The target was a bacterial transcriptional coactivator p15 (PC4) C-terminal domain-containing protein.

Target sequence: MSAQLIFRDKYIYTNGAIREMVIWRLPDTDSERPHGLKYRLYYGHSDKCLVRYDNERGKGDHRHEGSQEAPYTFISVEQLIQDFKADIERLRGNQYE

Starting antibody Fv, numbered sequentially along each chain: VH: QVQLVQSGAEVKKPGASVKVSCKASGYTNKYDDFNWMRQAPGQGLEWMGWIEISKGETKYADKFQGRVTFTLDTSISTAYMELSRLRSDDTAVYYCARDNVRTGRPGAYWGQGTLVTVSS VL: DVVMTQSPLSLPVTLGQPASISCRSSQSLLMPLFGTYLHWYLQKPGQSPQLLIYKASNRLSGVPDRFSGSGSGTDFTLKISRVEAEDVGVYYCMQTFSVNYTFGQGTKLEIK

Predicted starting complex, target first:
Amino acid sequence: MSAQLIFRDKYIYTNGAIREMVIWRLPDTDSERPHGLKYRLYYGHSDKCLVRYDNERGKGDHRHEGSQEAPYTFISVEQLIQDFKADIERLRGNQYE
Amino acid sequence: QVQLVQSGAEVKKPGASVKVSCKASGYTNKYDDFNWMRQAPGQGLEWMGWIEISKGETKYADKFQGRVTFTLDTSISTAYMELSRLRSDDTAVYYCARDNVRTGRPGAYWGQGTLVTVSS
Amino acid sequence: DVVMTQSPLSLPVTLGQPASISCRSSQSLLMPLFGTYLHWYLQKPGQSPQLLIYKASNRLSGVPDRFSGSGSGTDFTLKISRVEAEDVGVYYCMQTFSVNYTFGQGTKLEIK
Repeated sequence: MSAQLIFRDKYIYTNGAIREMVIWRLPDTDSERPHGLKYRLYYGHSDKCLVRYDNERGKGDHRHEGSQEAPYTFISVEQLIQDFKADIERLRGNQYE
Repeated sequence: QVQLVQSGAEVKKPGASVKVSCKASGYTNKYDDFNWMRQAPGQGLEWMGWIEISKGETKYADKFQGRVTFTLDTSISTAYMELSRLRSDDTAVYYCARDNVRTGRPGAYWGQGTLVTVSS
Repeated sequence: DVVMTQSPLSLPVTLGQPASISCRSSQSLLMPLFGTYLHWYLQKPGQSPQLLIYKASNRLSGVPDRFSGSGSGTDFTLKISRVEAEDVGVYYCMQTFSVNYTFGQGTKLEIK
């Protein structure tokens, strides 16, 4: 069975920045995604990623900001969403006024 | 300010296909989805699926998977819904609708509807 | 699929009186911090559906303030504080939380 898409949302801010959120339920857990979810949370412009949380196969849970990439400690969907929103609020206050 | 104008009513025989067009005018956003719904006589609204304008990605409701195809013109202003192997219970008014992603408003704009009648 | 259940399916109301329409979802429509993905549409006789309320409680510009939406999680209500003749039609709740969008069965509001 393939991954089941369970949440999808898009939003466009007044400055043209895009927020895309996609969450899938995996049919089985694996060592890289023991929580059983696949996700991609993106904030940025069409030509420039500002922050992204994802867990593509081969990388595990990761967070990207600008040129920096680091492992992300997954706790829960709620915490993931909180971390992502906090980054958006910080970036909107700093770089795109 | 966005207007959606659909193609005219159609009469089809069982086994045929129908293709309904939906042209958007006014202010549009390439990140908004086109949604397709239908409403059989005296019945409620039924979602058929969506197509993303920016990527061309589609999602079809399970009931229509394998019989429906959504396409876009090379112009991002016109969407098409094609339903094949028509049956009499496909008689309905078919609607297109468009989201407003900038405001988080799904189905913010609707076409006028296209009556498709399937009879022998 | 997320199942949306409306009640009542038929709602006769005296002009000037309040009306209340219930919508229940088979799963939570709340995404924490980003809102509730439940919307209300009105289809007036002979017309296409029109959006009234989005994200459970936000009235679209131009919708009279006698309309209000409320609820969280799985239970939602649309209220009309004083029904007017122009409010006649079929009201639908619809969810956009899951990829397969779904409508409730519709509530036909009529003046009795």

The structures and binding effects described here, however plausible, were computed rather than measured.

The first round made light-chain M31V in CDR-L1, a mutation predicted to weaken binding. Methionine had rested against the target's Phe7 and Ile81, whereas valine only grazed Ile81. Light-chain Tyr37 and Phe97 also lost touch with Phe7, although heavy-chain Trp50 and light-chain Val99 gained contacts. Valine was probably too short to span the target's strand and helix.

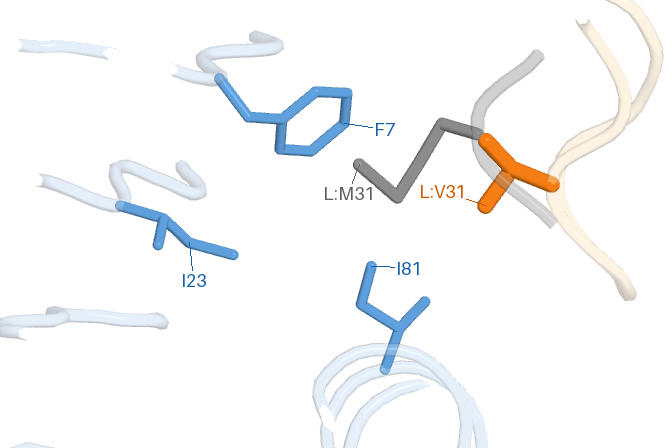
Light-chain M31V, with the old side chain in gray, the new one in orange, and target Phe7, Ile23 and Ile81 in blue. The close-ups each come from a single predicted structure, whose polar contacts are dashed; the text counts only contacts that most of the models share.

Heavy-chain N29R, in CDR-H1, was also predicted to weaken binding. Both side chains merely brushed target Ile12, but heavy-chain Arg102 lost its hydrogen bond to the backbone of target Tyr13. The cost may therefore have been indirect, through a shift in the loops.

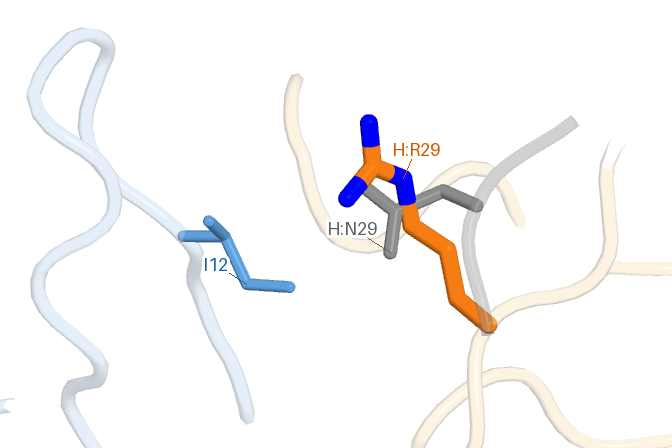
Heavy-chain N29R beside target Ile12.

In CDR-H3, heavy-chain R102F was predicted to weaken binding. Arginine's hydrogen bond to the target's Tyr13 backbone gave way to packing against Ile12 and Thr14. Some packing was gained elsewhere, but heavy-chain Lys55 approached the similarly charged target Arg40. The added nonpolar contact apparently did not make up for these polar changes.

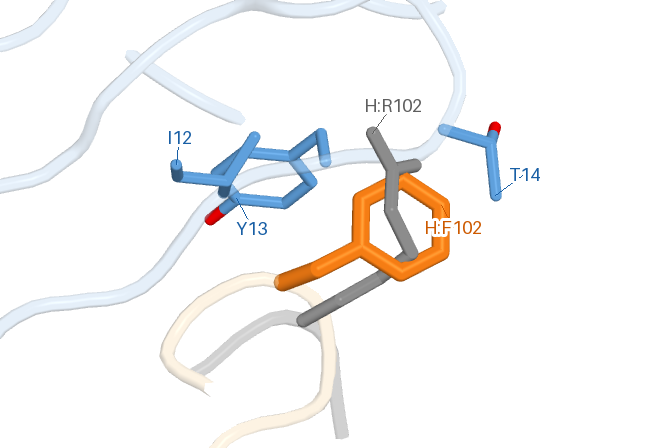
Heavy-chain R102F with target Ile12, Tyr13 and Thr14.

Next came light-chain Y37I in CDR-L1, predicted to weaken binding greatly. Tyrosine had lain against target Phe7 and Asp9 and formed a hydrogen bond with the latter. Isoleucine has neither the ring's reach nor its hydroxyl, a likely explanation, though the mutant complex could not be modelled reliably enough to inspect its contacts.

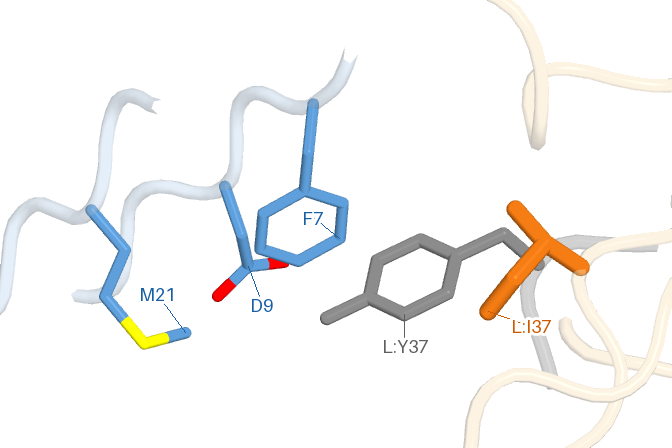
Light-chain Y37I with target Phe7, Asp9 and Met21.

Heavy-chain E52D, in CDR-H2, was predicted to strengthen binding and became the baseline. Glutamate had packed against target Arg8 and formed a salt bridge with it, while aspartate bridged to both Arg8 and Lys10. Light-chain Val99 also gained contact with target Phe7. Engaging both basic residues seemed to outweigh the shorter acid's closeness to target Glu20.

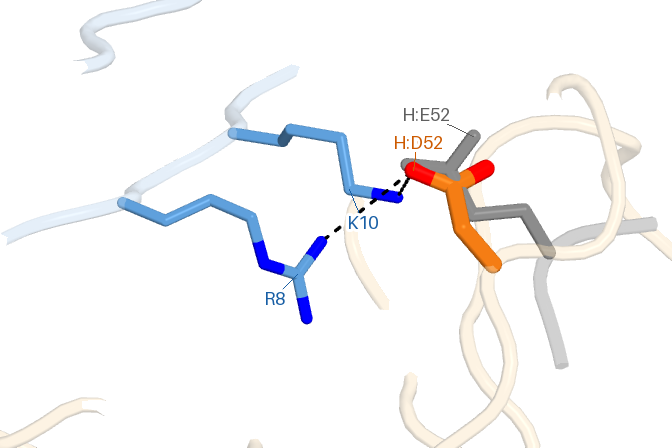
Heavy-chain E52D with target Arg8 and Lys10.

On that baseline, heavy-chain R102Y was predicted to weaken binding. Here arginine had leaned on target Ile12, and tyrosine touched both Ile12 and Thr14, so lost contacts did not explain the result. Since phenylalanine had fared similarly, this CDR-H3 position may prefer a flexible, positive side chain to an aromatic ring.

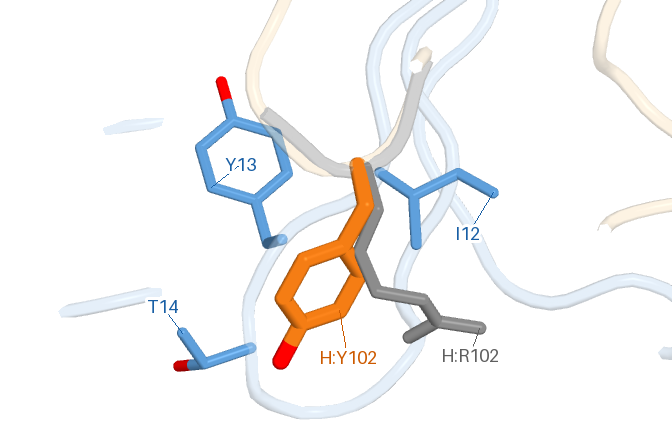
Heavy-chain R102Y with target Ile12, Tyr13 and Thr14.

The following round made light-chain F97V in CDR-L3, and predicted binding weakened. The original ring had sat against target Phe7, whereas valine only skimmed Ile6 and Phe7. Heavy-chain Lys55 also drew near target Arg40. Losing the fit between two aromatic side chains was the likeliest cost.

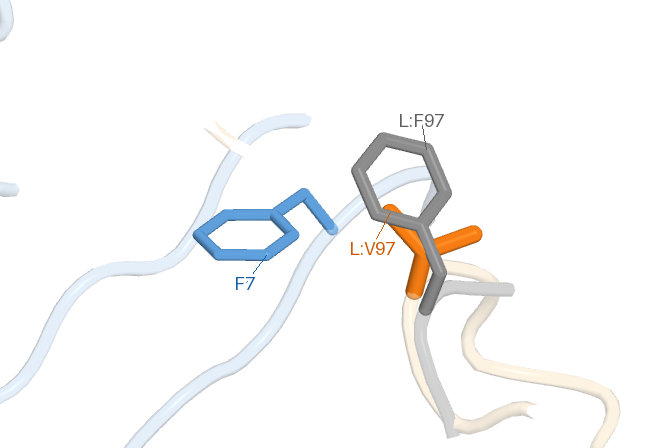
Light-chain F97V beside target Phe7.

Light-chain L33Q, in CDR-L1, was predicted to leave binding about the same and was not retained. Glutamine kept leucine's contacts with Gln82 and Lys85 on the target helix, preserved the backbone hydrogen bond to Lys85, and also reached Ile81. A bond made by the backbone needs no particular side chain, which may explain the tolerance.

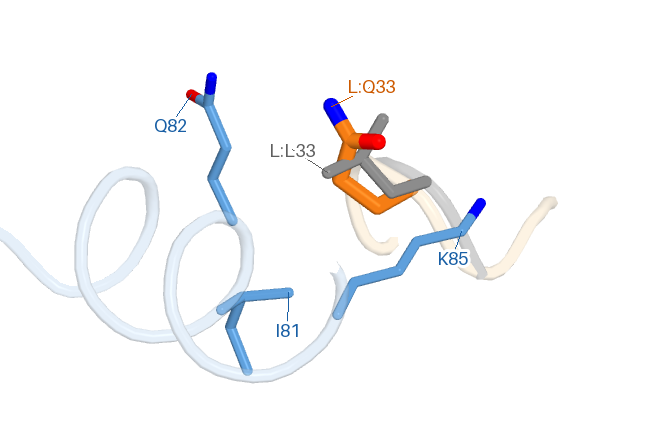
Light-chain L33Q with target Ile81, Gln82 and Lys85.

Lengthening a CDR-H1 acid through heavy-chain D33E was predicted to weaken binding. The salt bridges to target Arg8 and Lys10 survived, with added packing against Lys10. However, target Ile12 lost both its backbone hydrogen bond with heavy-chain Val101 and its contact with heavy-chain Arg102. The extra methylene may have nudged the target strand away from CDR-H3.

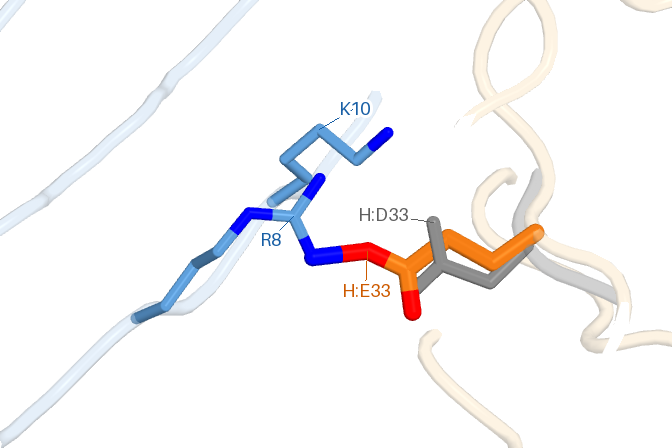
Heavy-chain D33E with target Arg8 and Lys10.

With light-chain P32E in CDR-L1, binding was again predicted to weaken. Proline had made only glancing contact with target Ile81, and glutamate lightly touched Glu78 as well. Such faint contacts settled little, but removing proline could have loosened the loop, and the two acids could have repelled each other.

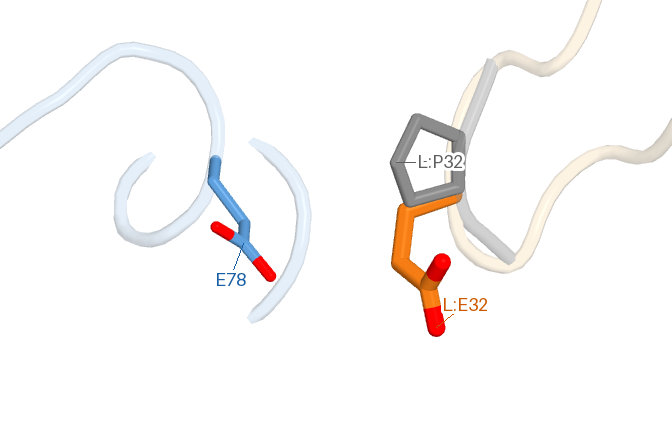
Light-chain P32E beside target Glu78.

Heavy-chain T103H, in CDR-H3, was predicted to strengthen binding and joined Asp52 in the baseline. Threonine and histidine each only grazed target Tyr11, so the contacts offered no explanation for the gain.

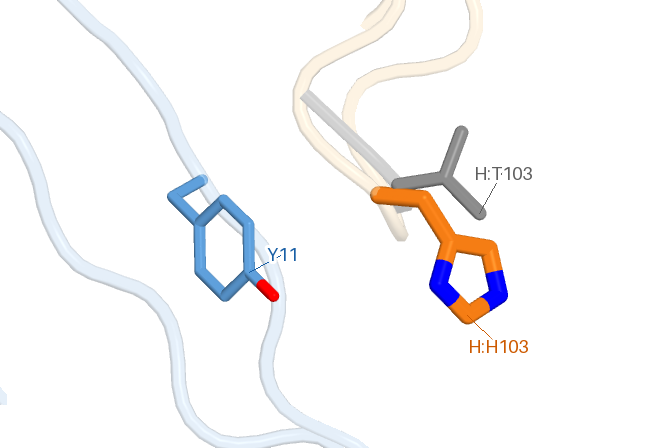
Heavy-chain T103H beside target Tyr11.

Restoring glutamate in CDR-H2 through heavy-chain D52E was predicted to weaken binding. The salt bridge to target Arg8 remained, but the one to Lys10 disappeared, as did the backbone hydrogen bond between heavy-chain Val101 and target Ile12. The exchanges in both directions suggested that the shorter acid placed its charge better.

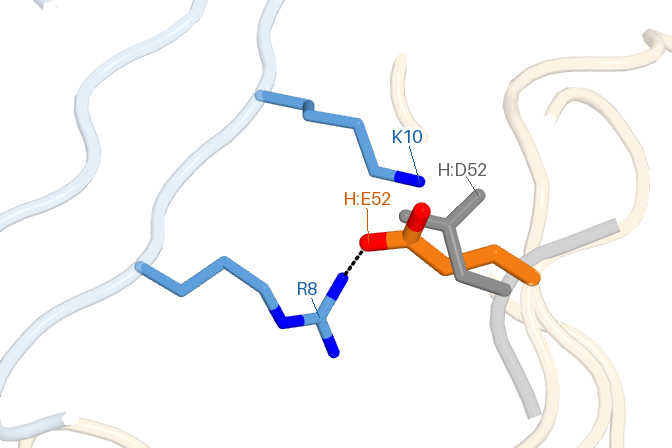
Heavy-chain D52E with target Arg8 and Lys10.

Another round tried light-chain M31I, which was predicted to weaken binding sharply. Isoleucine kept methionine's contact with target Phe7 but lost Ile81, and light-chain Phe97 came away from Phe7. As with valine, hydrophobicity alone appeared insufficient in this part of CDR-L1, where a long, unbranched chain could reach both target residues.

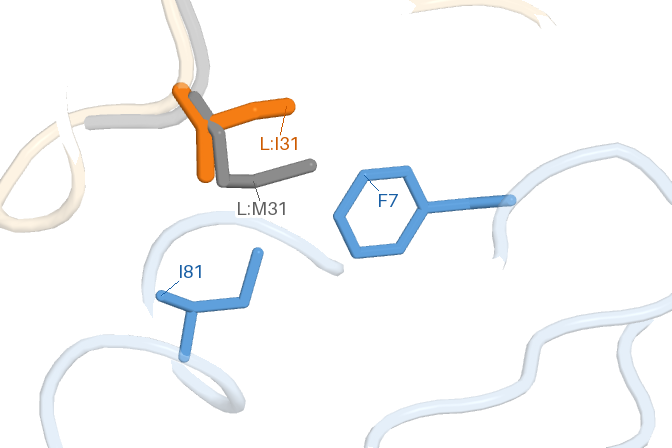
Light-chain M31I with target Phe7 and Ile81.

In CDR-H3, heavy-chain N100K was predicted to strengthen binding and was carried forward. Neither asparagine nor lysine made lasting contact with the target. Nearby, however, heavy-chain His103 gained a backbone-to-backbone hydrogen bond with target Ile12 and a hydrogen bond to Thr14. Lysine may have acted by favoring a better-fitting loop shape.

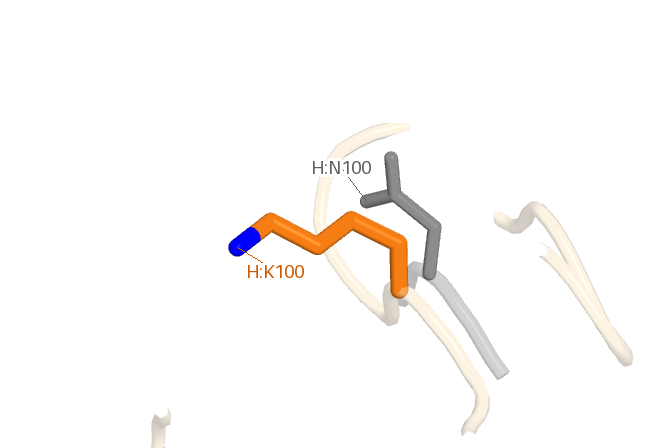
Heavy-chain N100K, with no target residue close enough to be drawn.

Heavy-chain H103E, in the same loop, was predicted to weaken binding relative to the new baseline. Histidine had formed hydrogen bonds with target Thr14 and the backbones of Ile12 and Glu97, whereas glutamate merely brushed Tyr11. A carboxylate cannot donate hydrogen bonds as histidine's ring can, which may have helped undo this network.

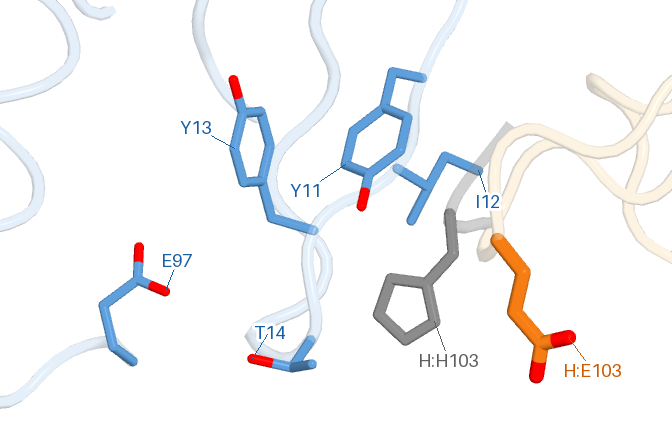
Heavy-chain H103E with target Tyr11, Ile12, Tyr13, Thr14 and Glu97.

The best design of the series carried heavy-chain E52D, N100K and T103H with an unchanged light chain. Together, these mutations were predicted to strengthen binding greatly over the start.

Final sequence: VH: QVQLVQSGAEVKKPGASVKVSCKASGYTNKYDDFNWMRQAPGQGLEWMGWIDISKGETKYADKFQGRVTFTLDTSISTAYMELSRLRSDDTAVYYCARDKVRHGRPGAYWGQGTLVTVSS VL: DVVMTQSPLSLPVTLGQPASISCRSSQSLLMPLFGTYLHWYLQKPGQSPQLLIYKASNRLSGVPDRFSGSGSGTDFTLKISRVEAEDVGVYYCMQTFSVNYTFGQGTKLEIK

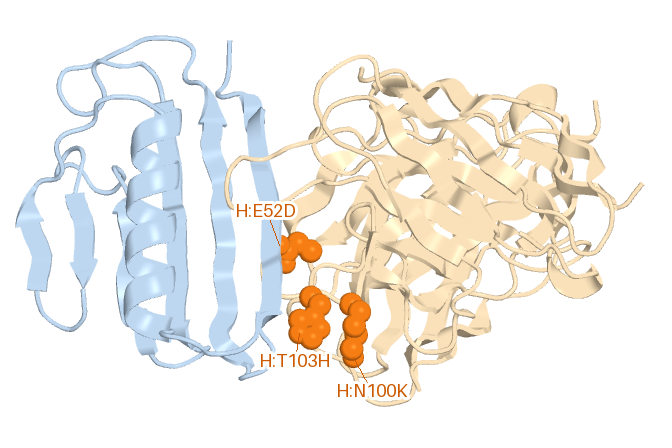
The whole final complex, with the target in pale blue, the binder in pale orange, and side chains that differ from the start as orange spheres.

Overall, the predictions favored short acids at heavy-chain positions 33 and 52, each pairing with target Arg8 and Lys10. They also favored a CDR-H3 that lay along target Ile12 and Thr14, with backbone bonding from heavy-chain Val101, arginine at 102, histidine at 103 and apparently indirect support from lysine at 100. On the light chain, they favored flexible Met31 spanning target Phe7 and Ile81, aromatic Phe97 against target Phe7, and hydrogen-bonding Tyr37 at target Asp9, while position 33 accepted leucine or glutamine. Heavy-chain Tyr31 and Trp50 and light-chain Phe34 and Val99 supplied further packing but were never varied.

The largest predicted penalties came from isoleucine at light-chain 31 or 37. Also disfavored were valine at light-chain 31 or 97, glutamate in place of light-chain Pro32, and, on the heavy chain, arginine at 29, longer acids at 33 or 52, aromatic rings at 102 and glutamate at 103.